Client: The target is a macro domain-containing protein from Gongylonema pulchrum: MPDESAEFYENEGAGHCGPHFVYGSVTETQRAPSDNCDNALIVHVVDDSGSFGRGGVFDALRVKSQQVVDVYELAGKMGDLHVGDAHLVKNIAEELPITPLRQGSSFRNTGDDDDDDDEPTTSRQHSKWKVSAVLLVAQHYRKRDEISQDVLAKCLRKLASYAIDSGARSIHMPRIGYDKRNISWYAIERLICRILVARGIHTYIYYFNRRASTSAASDITPGKL

The starting binder is: RDEILEAFRQKLLENGVDPAEVEFMAALMRRNAAESNDEEFEKMVREIEEEVRSLIEEVRAAR

In silico complex, binder last:
């Protein structure tokens, strides 16, 4: 289990753009105090099949916005899903971002019988931000067990353009590709940092399963997160 | 493991790779190594070897 307190110190890069390692669902956006963006891009990897996936983040996105599913499947019908592409689906939600929790909040689940069952309202911010989705077509449907580093880099560069061109949007993603054996998370994280964070784009990486009863210990593999 | 990663850091510095980039890479390598099992670490080392070779070649080509 990675050290959560160390991750909140921001990486040693200038500008405090992250990567911000946070616990939660990527579809419940969080905003670090250092992040002044007005907009968020939720990111997920898709294949080129034209059939929107199931499980994990796919299910969460489907609940959050049918528009995401409809745009993806229409792109498939029109022959517009090409490996290396990124598809922006604008304005899928507007919501109050969550302030990321520090490690101290996590340790309160160690059997402490305190009266913190009513969380203060300060865990949510006071102004909404607009949320869009970006679907990275990083996999051919016949090779879903792999992610090419070159393809992912191409997708990430297009994602960076969306973030910059659309008024400094922040990027919110699960641990994309962590379950692929052909590429290490080191290589994926390096691409994320070089292509997004180093260019001044606030970037968040979400660890799912924080809501499990043993949140500090479990890194359950919930499918396609 | 630390010895392997320190060797990569020193090789990059000795071959003229920008020190800020080297320290960023070293920090990333150390964090990922701490989270890796032996199989994942071996995969990571092979990727780092290729990356280090490429960066050094880029520095030499730019001269």
């Amino acid at each position: 289990m990675p050290d959560e307190s160390a991750e909140f110190y921001e990486n040693e890069g200038a500008g405090h753009c992250g990567p911000h390692f946070v616990y939660g669902s990527v579809t419940e956006t969080q905003r670090a105090p250092s992040d002044n963006c007005d907009n968020a891009l939720i990111v997920h990897v898709v294949d080129d099949s034209g059939s929107f996936g199931r499980g994990g983040v796919f299910d969460a996105l489907r609940v959050k916005s049918q528009q995401v599913v409809d745009v993806y499947e229409l792109a498939g019908k029109m022959g517009d899903l090409h490996v290396g592409d990124a598809h922006l689906v604008k304005n899928i939600a507007e919501e109050l971002p969550i302030t990321p929790l520090r490690q101290g909040s996590s340790f309160r689940n160690t059997g402490d019988d305190d009266d913190d069952d009513d969380e203060p309202t300060t865990s949510r911010q006071h102004s909404k931000w607009k949320v869009s989705a970006v679907l990275l077509v990083a996999q051919h449907y016949r090779k879903r067990d792999e992610i090419s580093q070159d393809v992912l880099a191409k997708c990430l560069r297009k994602l960076a353009s969306y973030a910059i061109d659309s008024g400094a949007r922040s990027i919110h993603m699960p641990r994309i590709g962590y379950d692929k054996r052909n590429i290490s998370w080191y290589a994926i994280e390096r691409l994320i940092c070089r292509i997004l964070v180093a260019r001044g784009i606030h970037t968040y990486i979400y660890y799912f399963n924080r809501r499990a009863s043993t949140s500090a210990a479990s890194d359950i593999t919930p499918g396609k997160l | 493991r630390d010895e392997i990663l320190e060797a990569f850091r020193q090789k990059l510095l000795e071959n003229g790779v920008d020190p800020a980039e080297v320290e960023f890479m070293a920090a990333l390598m150390r964090r990922n190594a701490a989270e890796s099992n032996d199989e994942e670490f071996e995969k990571m080392v092979r990727e780092i070897e290729e990356e280090v070779r490429s960066l050094i070649e880029e520095v030499r080509a730019a001269r």

Consultant: No binder here has been made or tested, so all structures and binding effects are predictions.

Client: The first step combines N32F, K43Y and I48T. Binder Asn32 and Ile48 touch target Tyr186, and Asn32 hydrogen-bonds to target Glu189. Binder Lys43 meets target Ser184 and the Arg181 backbone. How does recognition change?

Consultant: Predicted recognition worsens against the starting design, our reference. No reliable binding mode emerges, so the responsible edit is unclear.

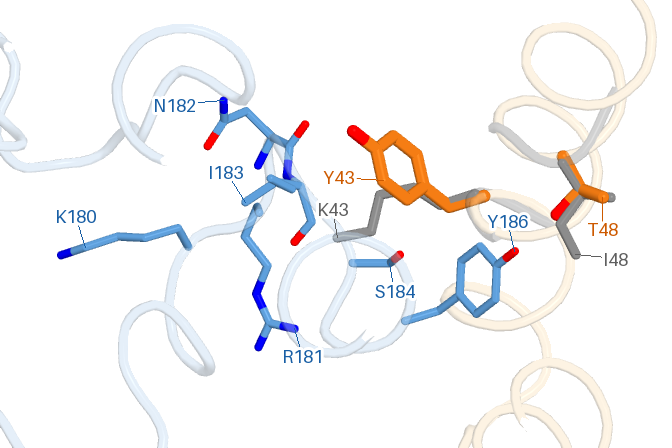
K43Y and I48T near target Arg181, Ser184 and Tyr186, with old side chains gray, new ones orange and target residues blue. Each close-up shows one of several predicted models, with close polar atoms joined by dashes; only those that persist from model to model count as bonds in the text.

Client: Do K43N and M44Y strengthen or weaken the complex? They replace that same lysine and a methionine resting on target Tyr186.

Consultant: They weaken it in the model, leaving its placement uncertain. Tyrosine may be too bulky at 44, but that edit isn't isolated.

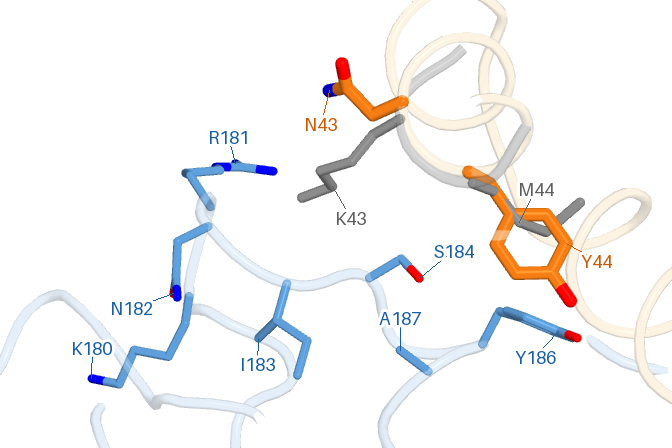
K43N and M44Y beside target Arg181, Ser184 and Tyr186.

Client: Binder Leu28 lies against target Tyr186, Glu189 and Arg190, while binder Glu35 has no lasting contact. Do L28M and E35A cost us binding?

Consultant: No, predicted binding holds. The binder shifts, with its Met28 adding target Cys193 and its Ala35 reaching target Leu225, while its Lys43 loses the backbone hydrogen bond. These changes may cancel, and the reference stays.

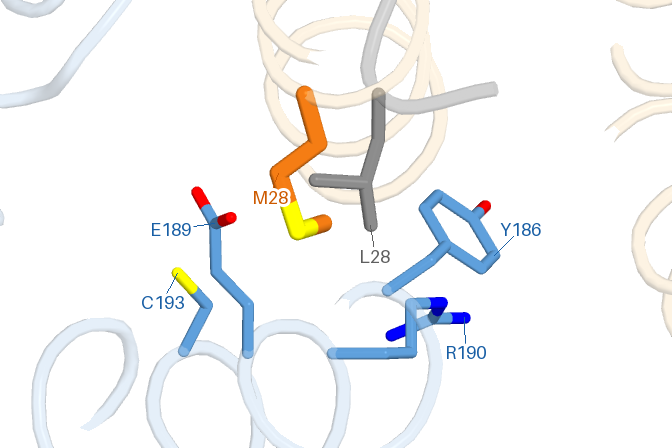
L28M among target Tyr186, Glu189, Arg190 and Cys193.

Client: M25E, N32H and M44N alter residues around target Tyr186, which binder Met25 only grazes. Is this variant worse than the reference?

Consultant: Yes, it is predicted to be worse, with no dependable pose. Replacing both methionines with polar residues may deprive that ring of nonpolar cover.

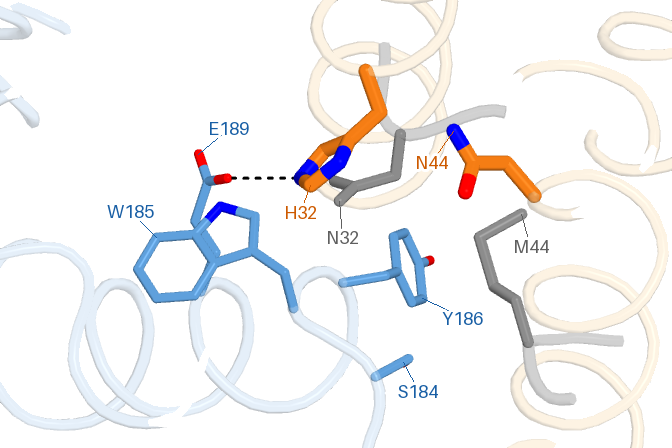
N32H and M44N near target Ser184, Tyr186 and Glu189.

Client: Binder Glu47, in helix 3, presses on target Ser184 and hydrogen-bonds to its side chain and backbone. Could E47D cost some grip?

Consultant: No, the predicted grip tightens greatly, and this becomes the reference. Binder Asp47 keeps both hydrogen bonds and now rests against target Ala187. Binder Lys43 switches backbone partners from target Arg181 to Lys180. The shorter, less flexible acid probably holds the target loop more snugly.

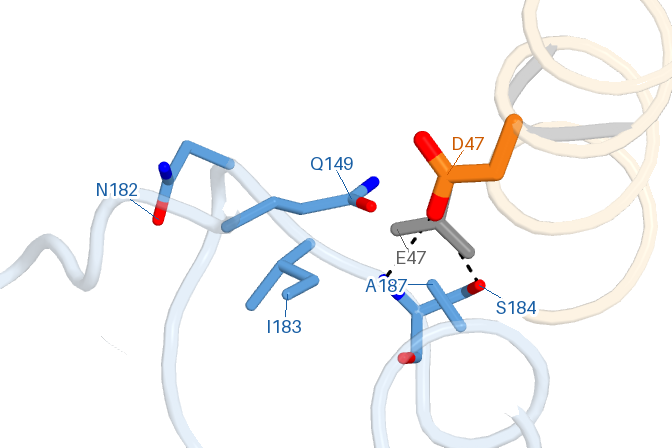
E47D with target Ile183, Ser184 and Ala187.

Client: Binder Asp38 has no regular partner on the target. Should D38E count as a gain-of-binding variant?

Consultant: No, it is predicted to be neutral, and the reference stands. Glutamate finds no partner either, which likely explains it.

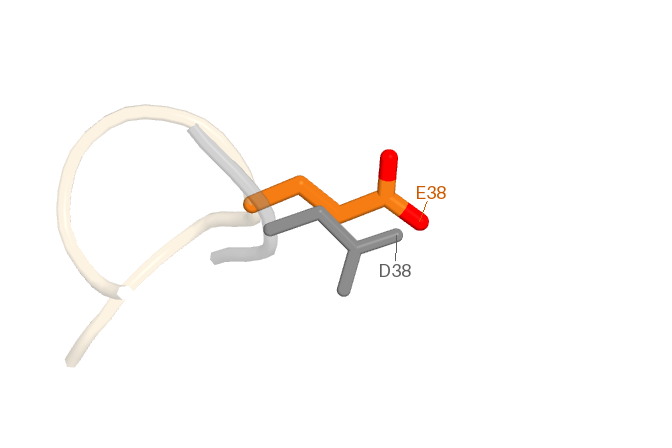
D38E, with no target residue close enough to draw.

Client: How do A20K, E21V and M29L alter recognition? In binder helix 2, Ala20 has no stable contact, Glu21 pairs with target Arg190, and Met29 touches target Tyr186.

Consultant: Predicted recognition worsens sharply, and the binder sits differently. Its Lys20 finds no partner, while its Val21 and Leu29 merely brush target Ala198 and Arg194, respectively. Losing a salt bridge and a ring contact together may unseat the helix.

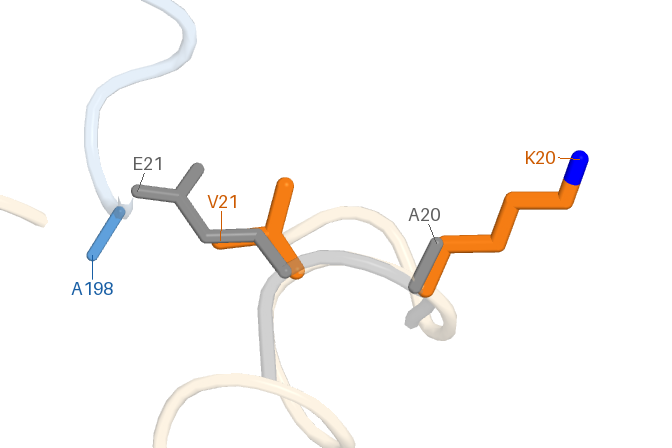
E21V and A20K, with target Ala198.

Client: Do E40Q and D47A strengthen or weaken the complex? Binder Glu40 lacks a steady contact, and Asp47 holds target Ser184 and touches Ala187.

Consultant: They greatly weaken the modelled complex. Binder Gln40 gains a hydrogen bond to target Tyr178, but binder Ala47 hardly reaches the target, and binder Lys43 leaves target Ile183. Alanine's side chain cannot hydrogen-bond, the likeliest cause, though both edits came together.

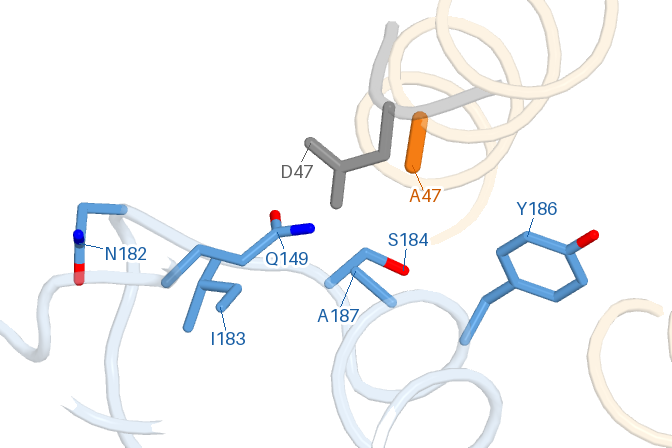
D47A near target Ser184, Tyr186 and Ala187.

Client: Binder Phe24 covers target Cys193, and binder Ile48 sits on target Tyr186. Do F24I and I48E cost anything?

Consultant: Yes, much predicted binding is lost. Binder Ile24 adds target Val197 and Ala198, and binder Glu48 bonds with target Tyr186 and Arg190. But the pose moves: binder Glu21 trades target Arg190 for Arg194, and binder Asn32 and Lys43 each lose a hydrogen bond. The new contacts apparently cannot repay that rearrangement.

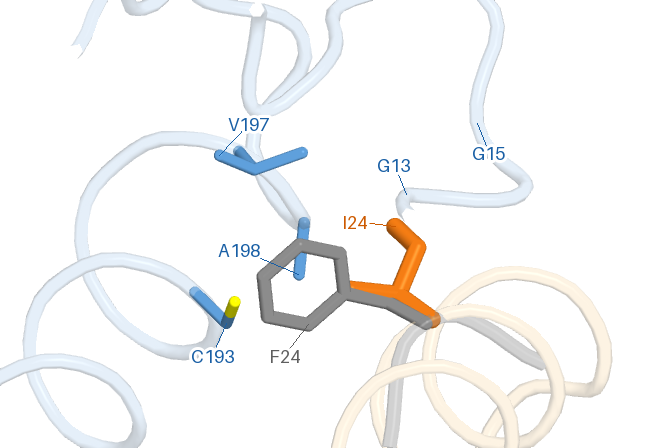
F24I near target Cys193, Val197 and Ala198.

Client: Is a variant with K43V and E50R worse than the reference? Binder Lys43 touches target Ile183 and Ser184 and bonds to the Lys180 and Ile183 backbones. Binder Glu50 has no lasting partner.

Consultant: No, it is predicted to bind better and becomes the reference. Binder Val43 keeps the packing without the hydrogen bonds, and binder Arg50 pairs with target Asp150. Binder Met44 also reaches target Ser184, and binder Arg46 bonds to the target's Asn182 backbone. Reversing the charge near an aspartate plausibly helps, although the credit cannot be divided.

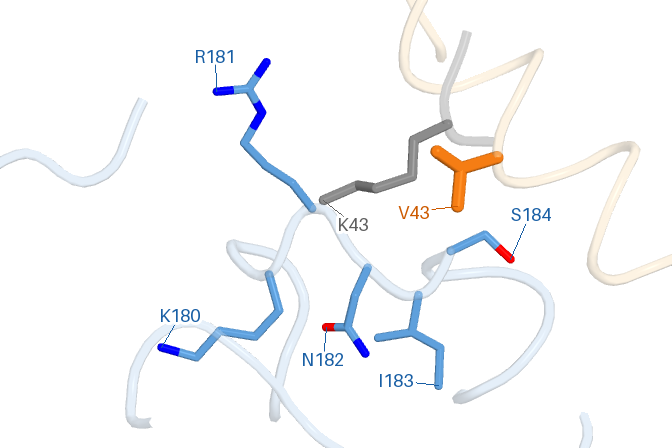
K43V beside the target loop from Lys180 to Ser184.

Client: Could F24V, L28I and I48L loosen the grip? The old residues cover target Cys193, the Tyr186–Glu189–Arg190 patch, and Tyr186, respectively.

Consultant: Yes, the predicted grip loosens greatly. The binder slides, and although its Val24 keeps target Cys193, its Ile28, Leu48 and Met29 all miss target Tyr186. Binder Glu21 also loses its salt bridge. New hydrogen bonds form, but side-chain shape seems to matter here even among nonpolar residues.

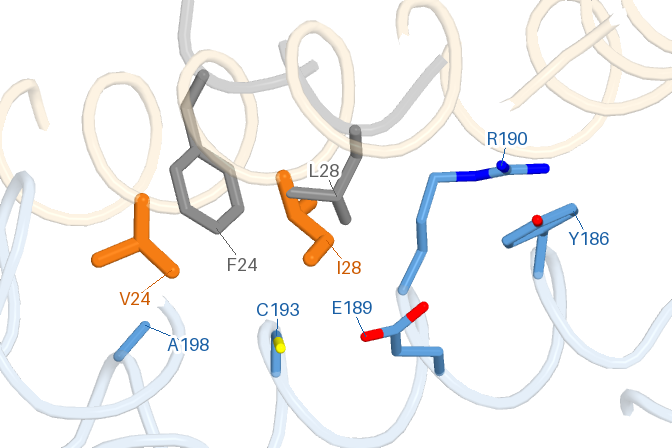
L28I and F24V near target Tyr186, Arg190 and Cys193.

Client: Should N32T, N37D and M44L count as a gain? Binder Asn32 bonds to target Glu189 and the Tyr186 backbone, loop residue Asn37 has no steady partner, and Met44 touches target Ser184 and Tyr186.

Consultant: Yes, predicted binding improves, and all three carry into the reference. Binder Thr32 gives up the hydrogen bonds but still touches target Tyr186, and binder Leu44 preserves methionine's contacts. Binder Asp37 and Glu40 now both pair with target Arg181. That acidic cluster may explain the gain, though no edit is isolated.

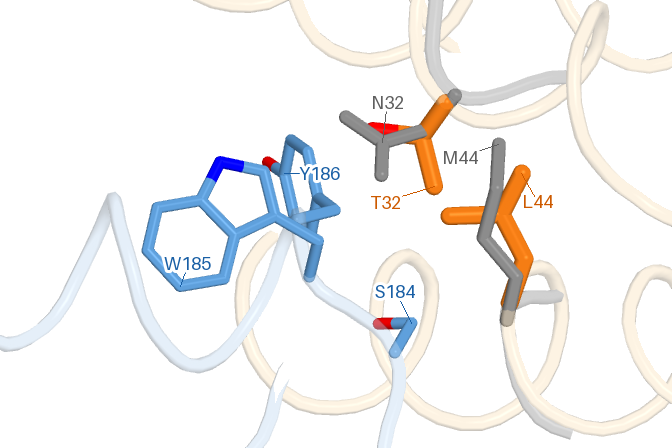
N32T and M44L by target Ser184, Trp185 and Tyr186.

Client: Binder Arg31 forms a salt bridge with target Glu189, and binder Arg46 bonds to the target's Asn182 backbone. How do R31V and R46Y alter recognition?

Consultant: Predicted recognition deteriorates badly, with no trustworthy placement. Removing two polar anchors is a plausible cause, and either could dominate.

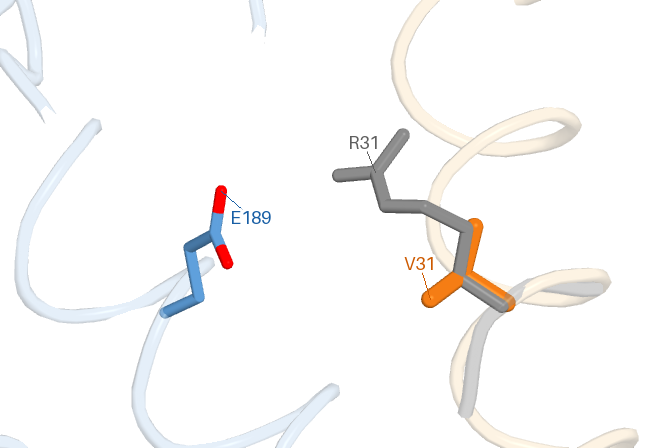
R31V with target Glu189.

Client: Do I48F and E51L strengthen or weaken the complex? Both old residues touch target Tyr186, and binder Glu51 also hydrogen-bonds to it and pairs with target Arg190 and Arg194.

Consultant: The computed complex is far weaker and has no convincing pose. Leucine cannot replace those polar bonds, and phenylalanine may crowd the tyrosine.

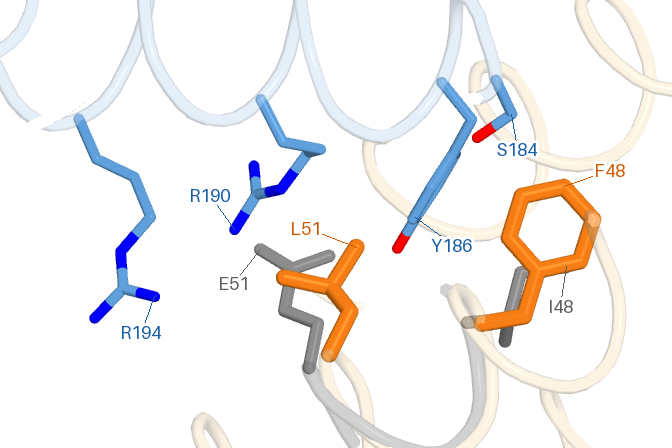
E51L and I48F near target Tyr186, Arg190 and Arg194.

Client: Binder Met25 now leans on target Arg190. Does M25A cost binding?

Consultant: No, predicted binding holds, and the reference is unchanged. Binder Ala25 only skims target Tyr186 and Arg190, while binder Arg50 picks up target Gln149. The methionine apparently contributes little.

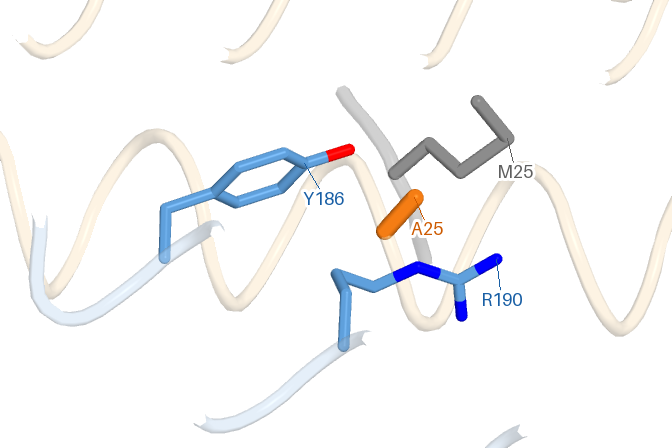
M25A near target Tyr186 and Arg190.

Client: Binder Glu21 and Glu51 both pair with target Arg190, and Glu51 also holds target Arg194 and Tyr186. Is a variant with E21L and E51K worse than the reference?

Consultant: Yes, it is predicted to be far worse, and no pose is credible. Both acids are gone, and the lysine probably repels the target's arginines.

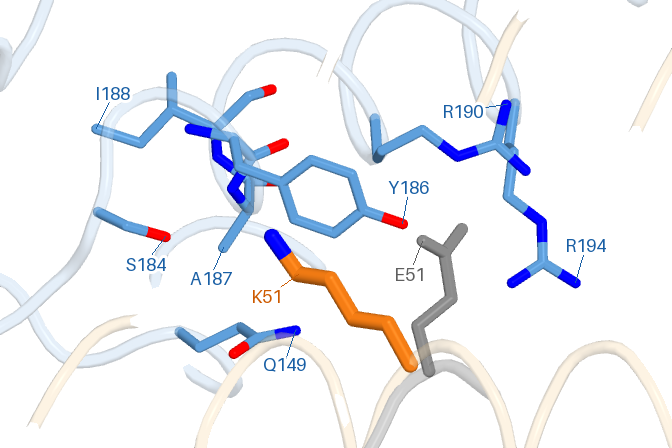
E51K near target Tyr186, Arg190 and Arg194.

Client: Which design is best overall?

Consultant: The one carrying N32T, N37D, K43V, M44L, E47D and E50R, predicted to bind far better than the start: RDEILEAFRQKLLENGVDPAEVEFMAALMRRTAAESDDEEFEVLVRDIEREVRSLIEEVRAAR

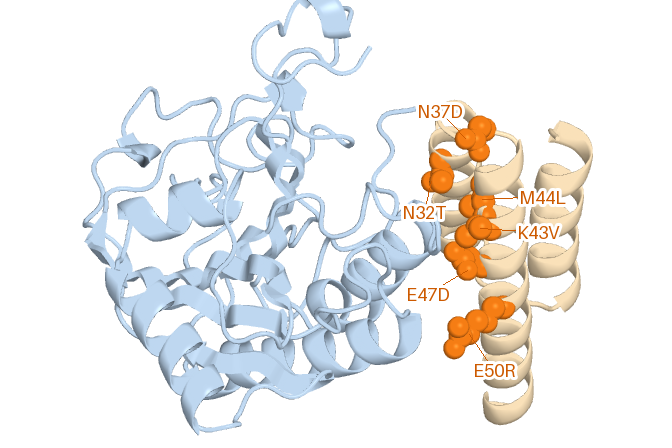
The whole final complex, with the target pale blue, the binder pale orange and side chains that differ from the start as orange spheres.

Client: What does this target want from a binder?

Consultant: The predictions most clearly favor aspartate at binder position 47, hydrogen-bonded to target Ser184. The other preferences are less certain because they rest on combined edits or modelled contacts.

Target Tyr186 suits close packing from binder Leu28, Met29, Thr32, Leu44 and Ile48, flanked by binder Phe24 on target Cys193 and binder Val43 on target Ile183. Around these, the models favor complementary charges. Binder acids at 21, 51 and 58 face target Arg190 or Arg194, and those at 37, 39 and 40 face target Arg181. Binder arginines at 31, 46 and 50 reach target Glu189, the Asn182 backbone and Asp150, respectively.

The predictions argue against removing the acids at 21, 47 and 51 or the arginines at 31 and 46, and against replacing Phe24 or Ile48, since every variant doing so fares worse. Binder positions 25 and 38 look more forgiving, accepting alanine and glutamate, respectively.